# A helical minibinder against an HD-GYP protein

The starting design was a 92-residue minibinder that laid its first and fourth helices against an HD-GYP domain-containing protein from Bacillota.

Target sequence: MEWAIKGQSELLHMNSSVVKHNFSLEIFVHSKNVGNIALRIGEKIKLEQIEKQKLYEAALLHDIGKSKIPQSILYKEGKLSSEEWEIMKKHAVYSEELFLSMVYKSKQNIEIGEIVRYHHENWDGSGYPENKAGEAIPLNSRIIRIADIFDAITRPRVYRPFKIKNTMKLMENMKGREIDPYIFDRSYNLLKDLLEDTYSKNTKSWRESKEIE

Starting binder: MLIELLNRFEKQVVDVLRRAGIKDPEKRVERLKNILQRNEDGKLSKKELRKELRKLYREIREEYEKSDSDDYDKAKSFGQFKEFLLFLQDLI

Predicted complex (target, then binder):
Amino acid sequence: MEWAIKGQSELLHMNSSVVKHNFSLEIFVHSKNVGNIALRIGEKIKLEQIEKQKLYEAALLHDIGKSKIPQSILYKEGKLSSEEWEIMKKHAVYSEELFLSMVYKSKQNIEIGEIVRYHHENWDGSGYPENKAGEAIPLNSRIIRIADIFDAITRPRVYRPFKIKNTMKLMENMKGREIDPYIFDRSYNLLKDLLEDTYSKNTKSWRESKEIE
Amino acid sequence: MLIELLNRFEKQVVDVLRRAGIKDPEKRVERLKNILQRNEDGKLSKKELRKELRKLYREIREEYEKSDSDDYDKAKSFGQFKEFLLFLQDLI
Repeated sequence: MEWAIKGQSELLHMNSSVVKHNFSLEIFVHSKNVGNIALRIGEKIKLEQIEKQKLYEAALLHDIGKSKIPQSILYKEGKLSSEEWEIMKKHAVYSEELFLSMVYKSKQNIEIGEIVRYHHENWDGSGYPENKAGEAIPLNSRIIRIADIFDAITRPRVYRPFKIKNTMKLMENMKGREIDPYIFDRSYNLLKDLLEDTYSKNTKSWRESKEIE
Repeated sequence: MLIELLNRFEKQVVDVLRRAGIKDPEKRVERLKNILQRNEDGKLSKKELRKELRKLYREIREEYEKSDSDDYDKAKSFGQFKEFLLFLQDLI
């Protein structure tokens, strides 16, 4: 527990990166999960349909910039150095840049890019890339941050012995730091229900899963 | 955007298909590239694009299902490929 605030944020980020022993396309499994969780939160807080569309697209795309992180950093076992960590943090900006390079820069697409850019900002201003705090962080970035943390804690790991049953306590300890406390409180029962589904069905029951037909 | 995403992750898609036990994974990715390029060129409607993606997926799934699917890493890799196609489909 000595890493409850800072170490937990780094652990969650490293866990997303460490999944890279099977990396290949794991970021898309993660991003799809984050998108589905984020939409459920957006519904709970009654986002308009256009805002939910931007939220979902941003969630799907939020980690694509990891393709620009050197493999020696992305796949490194153990702790990143301070210099390596600064490089890893760039994936948020790289994700925005890569997205905007592939689309027409409409107002909506620029907003989606910004949501992606700020998805690692923390409520208390300790995040990146710009140390935005509170409501200076785009609403949809704050939603994705919660969904991203939830997925990182609850996703099964072959070599991770930590049980996921403490998820709600862990996230409650992040309120006011990484996590927007007002969105989390409104989403608490939703997240608890998703956790119970995941725990009883052993992984993927709460993910949206369309047959590719 | 879709062909550009595939090109950026091409090596990873090939690797995942190889780990899933799919024969000639480079050839499968070239077929996916051709589908997405035809879409970029305006030669496929959204409906036709979805149909082509489904056809490719079903062929790969059938091949996967003939193999020993008890291997955890193999099943995980096939699942990753499926999620990549769903990711592309969601961006259509």

Binder Phe9, Phe84 and Phe87 gathered around target Phe28, while binder Leu5 and Leu91 reached a patch formed by target Leu60, Leu61, Ile64 and Met102. The binder's third helix met the target's C-terminal tail. All structures and binding outcomes here were computed, with no experiment behind them. Each step made swaps in the incumbent, the best design up to that point.

## Helix 4 and the surrounding rim

Judged against the starting design, F84D conferred greatly diminished predicted binding. Binder Phe84 had rested on target Leu25 and Phe28, and the variant could not be placed reliably. Burying a carboxylate against these nonpolar side chains was probably too costly.

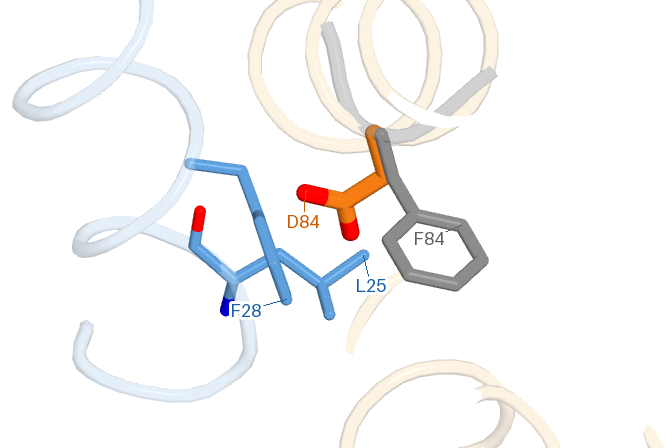
F84D laid onto the earlier pose, with the old side chain gray, the new one orange, and target Leu25 and Phe28 blue. The close-ups each come from a single predicted structure, whose polar contacts are dashed; a bond that most other predictions lack is treated as absent in the text.

Following V16L+E83Y+D90Y, modelled binding was sharply reduced. Binder Val16 had touched target Leu25, while Glu83 and Asp90 had formed salt bridges to target Arg207 and Lys32, respectively. No dependable pose emerged, so lost charge could not be separated from added bulk.

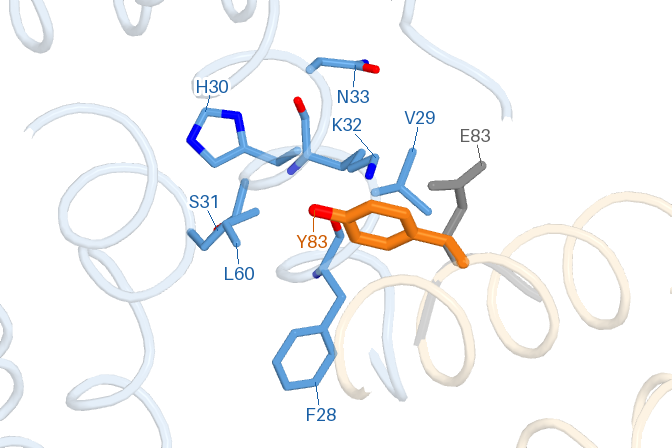
E83Y laid onto the earlier pose, near target Val29 and Lys32.

With R54F+L91F, the binder was predicted to grip the target far worse. Its Arg54 had hydrogen-bonded to the backbone of target Glu213, and its Leu91 had lain against target Glu57, Leu60 and Leu61. A phenyl ring cannot replace that bond and may have crowded the leucine's site, but the variant's placement was uncertain.

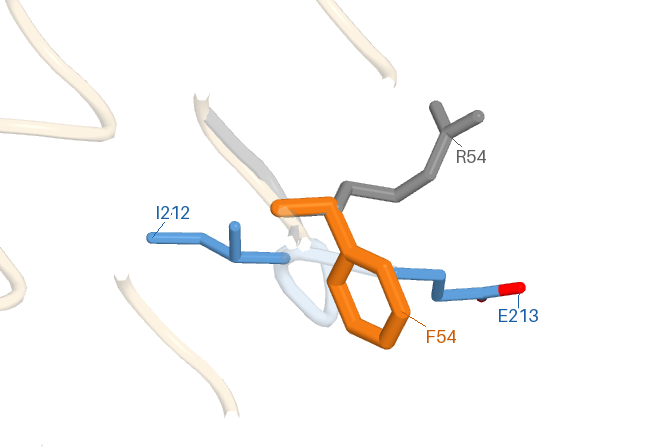
R54F laid onto the earlier pose, beside target Ile212 and Glu213.

Given E4G+Q12N+L86E, the variant was expected to surpass the incumbent, and all three swaps were kept. Binder position 86 traded packing against target Ile212 for a salt bridge with target Lys32. Binder Gly4 only grazed target Met102, and Asn12 kept target Leu25 while releasing Phe23 and Ser24. The binder shifted, shedding some tail contacts and bringing its Leu5 onto target Leu61. The new charge pair plausibly helped, although no swap was tested alone.

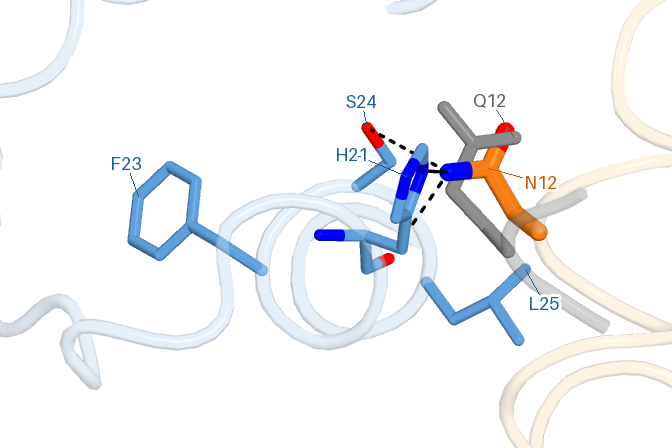
Q12N beside target Phe23, Ser24 and Leu25.

## Around target Leu25 and Phe28

Against this new incumbent, F84L conferred much weaker predicted binding. Leucine still touched target Leu25 and Phe28, so the list of partners did not explain the drop. Together with F84D, this suggested a need for the ring's size or flat shape as well as its hydrophobicity.

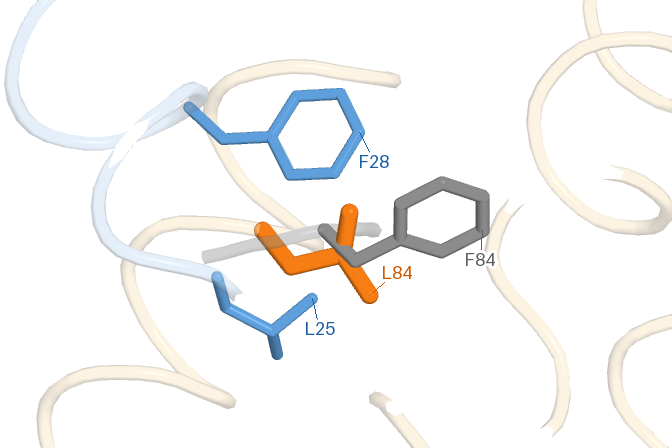
F84L against target Leu25 and Phe28.

After V13Y+V16L, computed binding fell steeply, leaving no trustworthy pose. Binder Val13 had brushed target Leu25, and Val16 had sat against it. Larger side chains may not have fitted there.

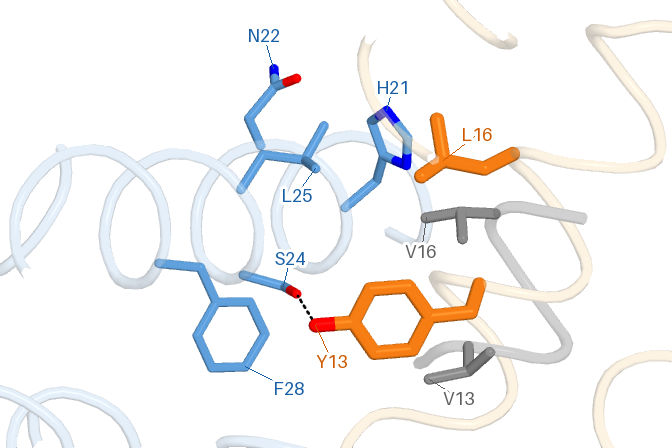
V13Y+V16L near target His21, Leu25 and Phe28.

With F9Y+D90Y+L91A, the predicted grip was far worse. Binder Phe9 had contacted target Phe28 and Ser67, Asp90 had paired with target Lys32, and Leu91 had covered target Leu60 and Leu61. A buried hydroxyl, extra bulk at 90 or a cavity at 91 could each have hurt, but there was no reliable structure to distinguish them.

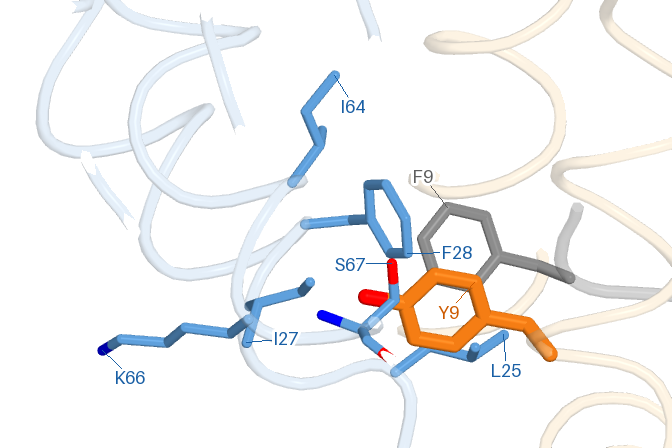
F9Y among target Phe28, Ile64 and Ser67.

## The Met102 patch and the target's tail

Given R8L, the variant was expected to outdo the incumbent, and it took over. Binder Arg8 had hydrogen-bonded to target Ser67. In a shifted pose, leucine stayed against Ser67 and also reached target Leu98 and Met102. This lone swap suggested that covering nonpolar surface was worth more here than hydrogen bonds, for which water competes.

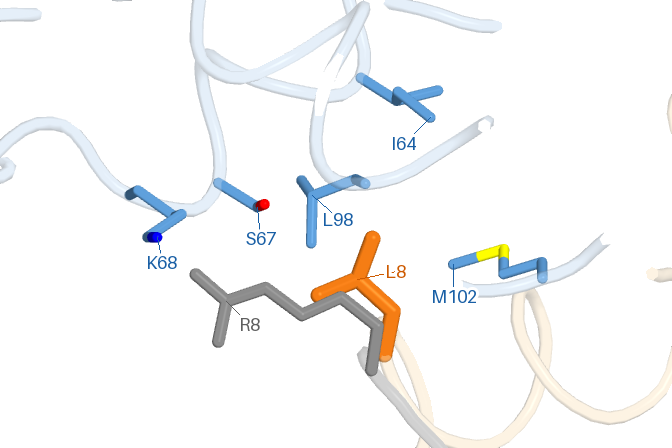
R8L beside target Ser67, Leu98 and Met102.

Judged against the incumbent, Y57D conferred essentially no change in predicted binding and was not kept. Binder Tyr57 had leaned on target Ile212, whereas aspartate found no lasting partner. That contact was either dispensable or offset as the pose moved and binder Phe9 met target Leu25.

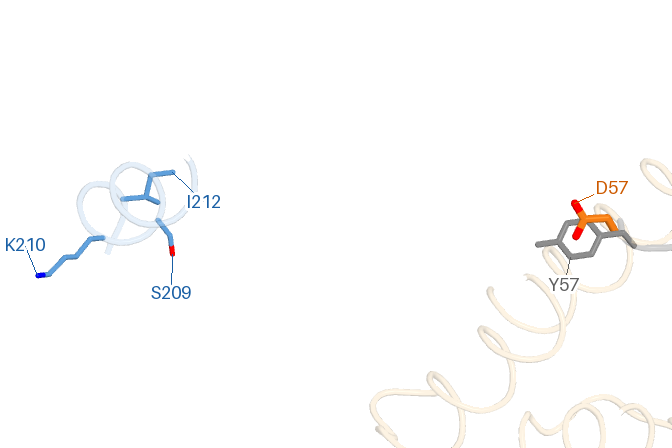
Y57D near target Lys210 and Ile212.

## Along helices 1 and 4

Following D15Q+R19M+L91H, modelled binding was greatly reduced. Binder positions 15 and 19 both left target His21, with Met19 moving to target Lys20. Binder His91 hydrogen-bonded to target Glu57 but lost Leu61, and binder Leu5 lost target Leu61 and Ile64. The new bond apparently did not repay the lost packing.

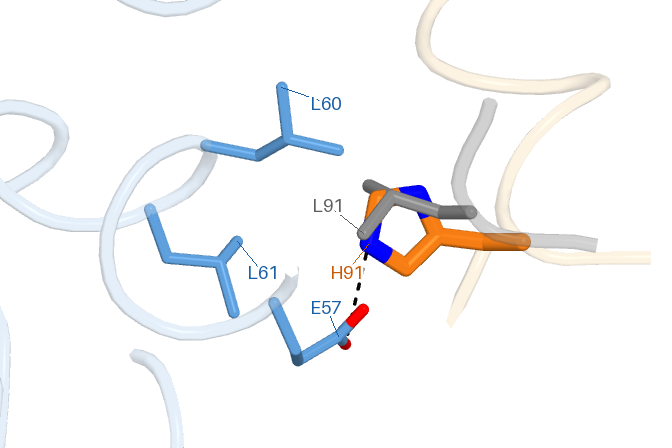
L91H beside target Glu57, Leu60 and Leu61.

With F9E+L85D, the binder was predicted to hold far more weakly and had no well-defined pose. Its Phe9 had nestled against target Ile27, Phe28 and Ser67, and its Leu85 against target Ile212. Both swaps put charge at largely nonpolar contacts, where shedding water was likely expensive.

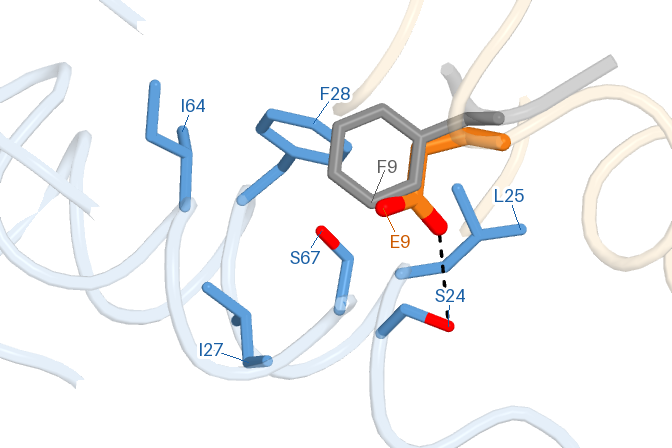
F9E among target Ile27, Phe28 and Ser67.

Given N12M+Y72S, the variant was expected to roughly equal the incumbent, which stayed. Binder Met12 settled against target Ser24 and Leu25, which asparagine had only skimmed, while binder position 72 had no steady partner before or after. Extra packing at this edge seemed to add little.

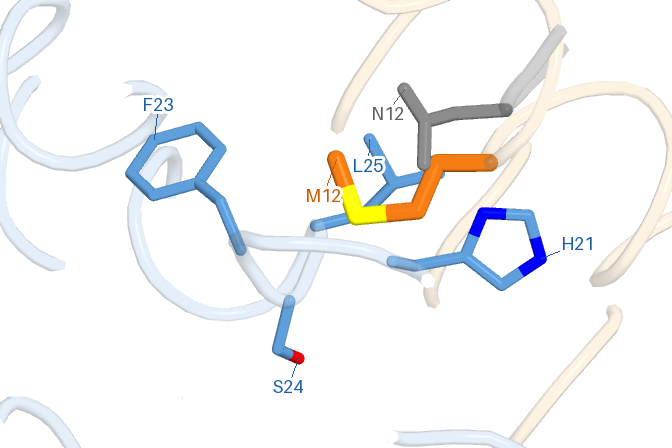
N12M beside target Ser24 and Leu25.

Compared with the incumbent, E62R+D90A conferred improved predicted binding, and both swaps were carried forward. Binder Asp90 had by now been touching target Tyr56 without its earlier salt bridge, and alanine met target Leu60 instead. Binder Asn12 also gained a hydrogen bond to the backbone of target Phe23. Binder position 62 made no lasting contact in either form. Removing an unpaired charge near a hydrophobic patch was therefore a plausible explanation, though an indirect effect of Arg62 remained possible.

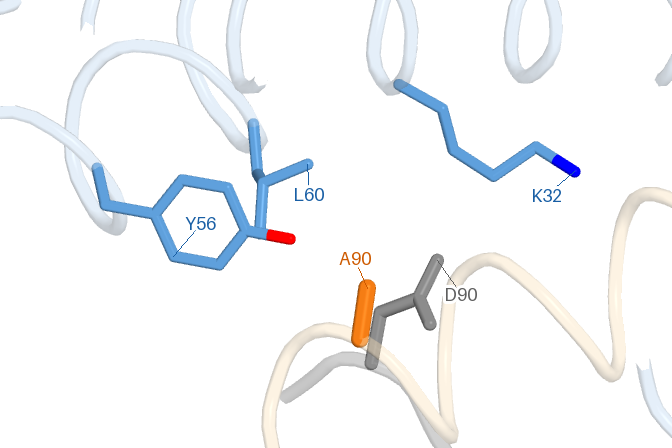
D90A near target Lys32, Tyr56 and Leu60.

## The inner face of helix 1 and the polar side of helix 4

Following F9N+N12E+Q80E, computed binding dropped sharply. Binder Phe9 had spanned target Phe23, Leu25, Phe28 and Ser67, of which asparagine retained only Phe28. Binder Glu12 lacked the backbone bond to target Phe23, and Glu80 lost one to target Leu25 while sitting near target Glu26. Poorer packing and charge repulsion probably combined.

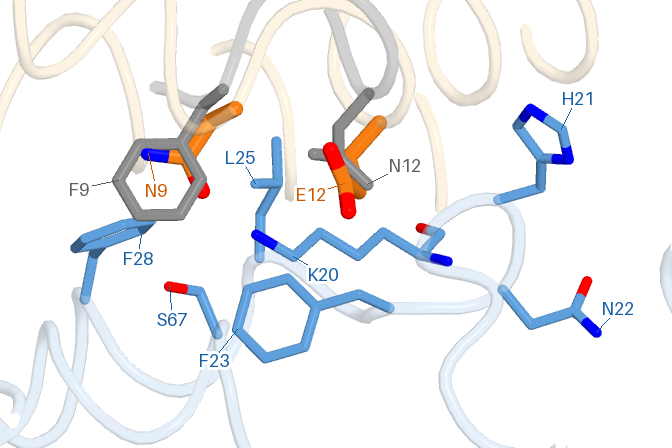
F9N+N12E near target Phe23, Leu25 and Phe28.

With L5F+F9L+Q89E, the modelled grip was much poorer. Binder position 5 lost target Leu61, position 9 lost target Leu25 and Ser67, and position 89 lost its hydrogen bond to the backbone of target Lys210. Exchanging leucine and phenylalanine preserved hydrophobicity but apparently not fit, though Glu89 may have shared the blame.

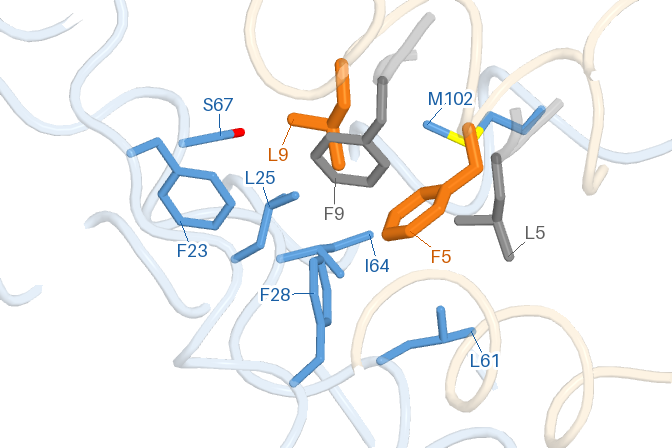
L5F+F9L among target Phe28, Leu61, Ile64 and Met102.

Given F9Y+V16I+Q80S, the variant was expected to fall far short of the incumbent. All three original binder residues had engaged target Leu25, and no convincing pose remained. Tyrosine at 9 again accompanied a large loss, hinting that its hydroxyl was unwelcome, although it was never tried alone.

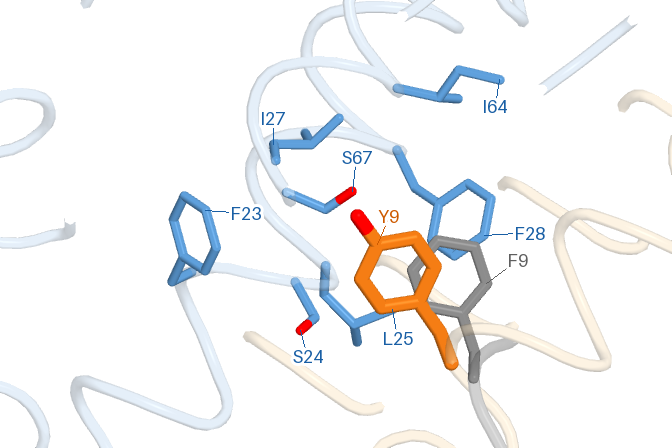
F9Y beside target Phe23, Leu25, Phe28 and Ser67.

Set against the incumbent, L5S+Q89N conferred greatly diminished predicted binding. Binder Leu5 had fitted among target Leu61, Ile64 and Met102, whereas serine scarcely reached Met102. The shorter binder Asn89 lost the backbone bond to target Lys210. Uncovering the hydrophobic patch likely contributed.

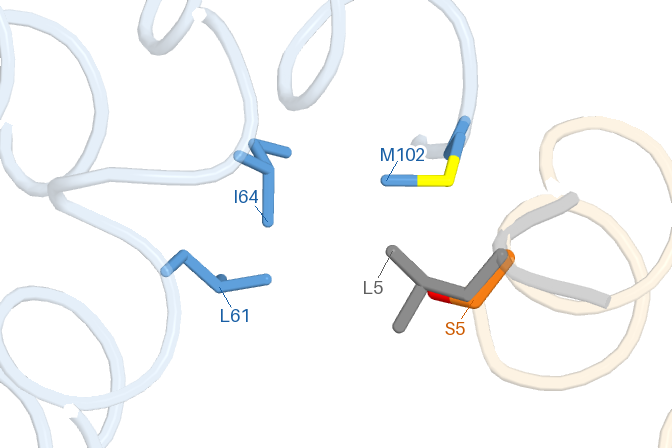
L5S near target Leu61, Ile64 and Met102.

## The whole interface

The best design carried E4G+R8L+Q12N+E62R+L86E+D90A. It was predicted to bind far better than the start, with a confidently modelled interface.

Final binder: MLIGLLNLFEKNVVDVLRRAGIKDPEKRVERLKNILQRNEDGKLSKKELRKELRKLYREIRREYEKSDSDDYDKAKSFGQFKEFLEFLQALI

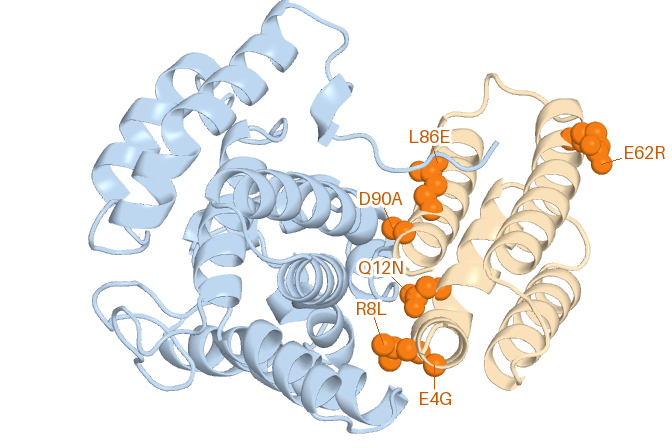
The final complex, with the target pale blue, the binder pale orange and side chains that differ from the start as orange spheres.

The predictions favored a closely fitted hydrophobic core. Binder positions 9 and 84 did best with phenylalanine against target Leu25 and Phe28, with the cleanest evidence at 84. Binder Phe87 joined this core but was never varied. Leucines at binder positions 5, 8 and 91 suited the surface formed by target Leu60, Leu61, Ile64, Leu98 and Met102.

At the rim, where most evidence came from combined swaps, the favored binder had a small nonpolar residue at 90, an acid at 86 facing target Lys32, and glutamines at 80 and 89 bonding to the target's backbone. Binder positions 12 and 57 tolerated some change. The predictions argued against polar or charged residues in the core, extra bulk at binder positions 13 and 16, and an acid beside target Glu26.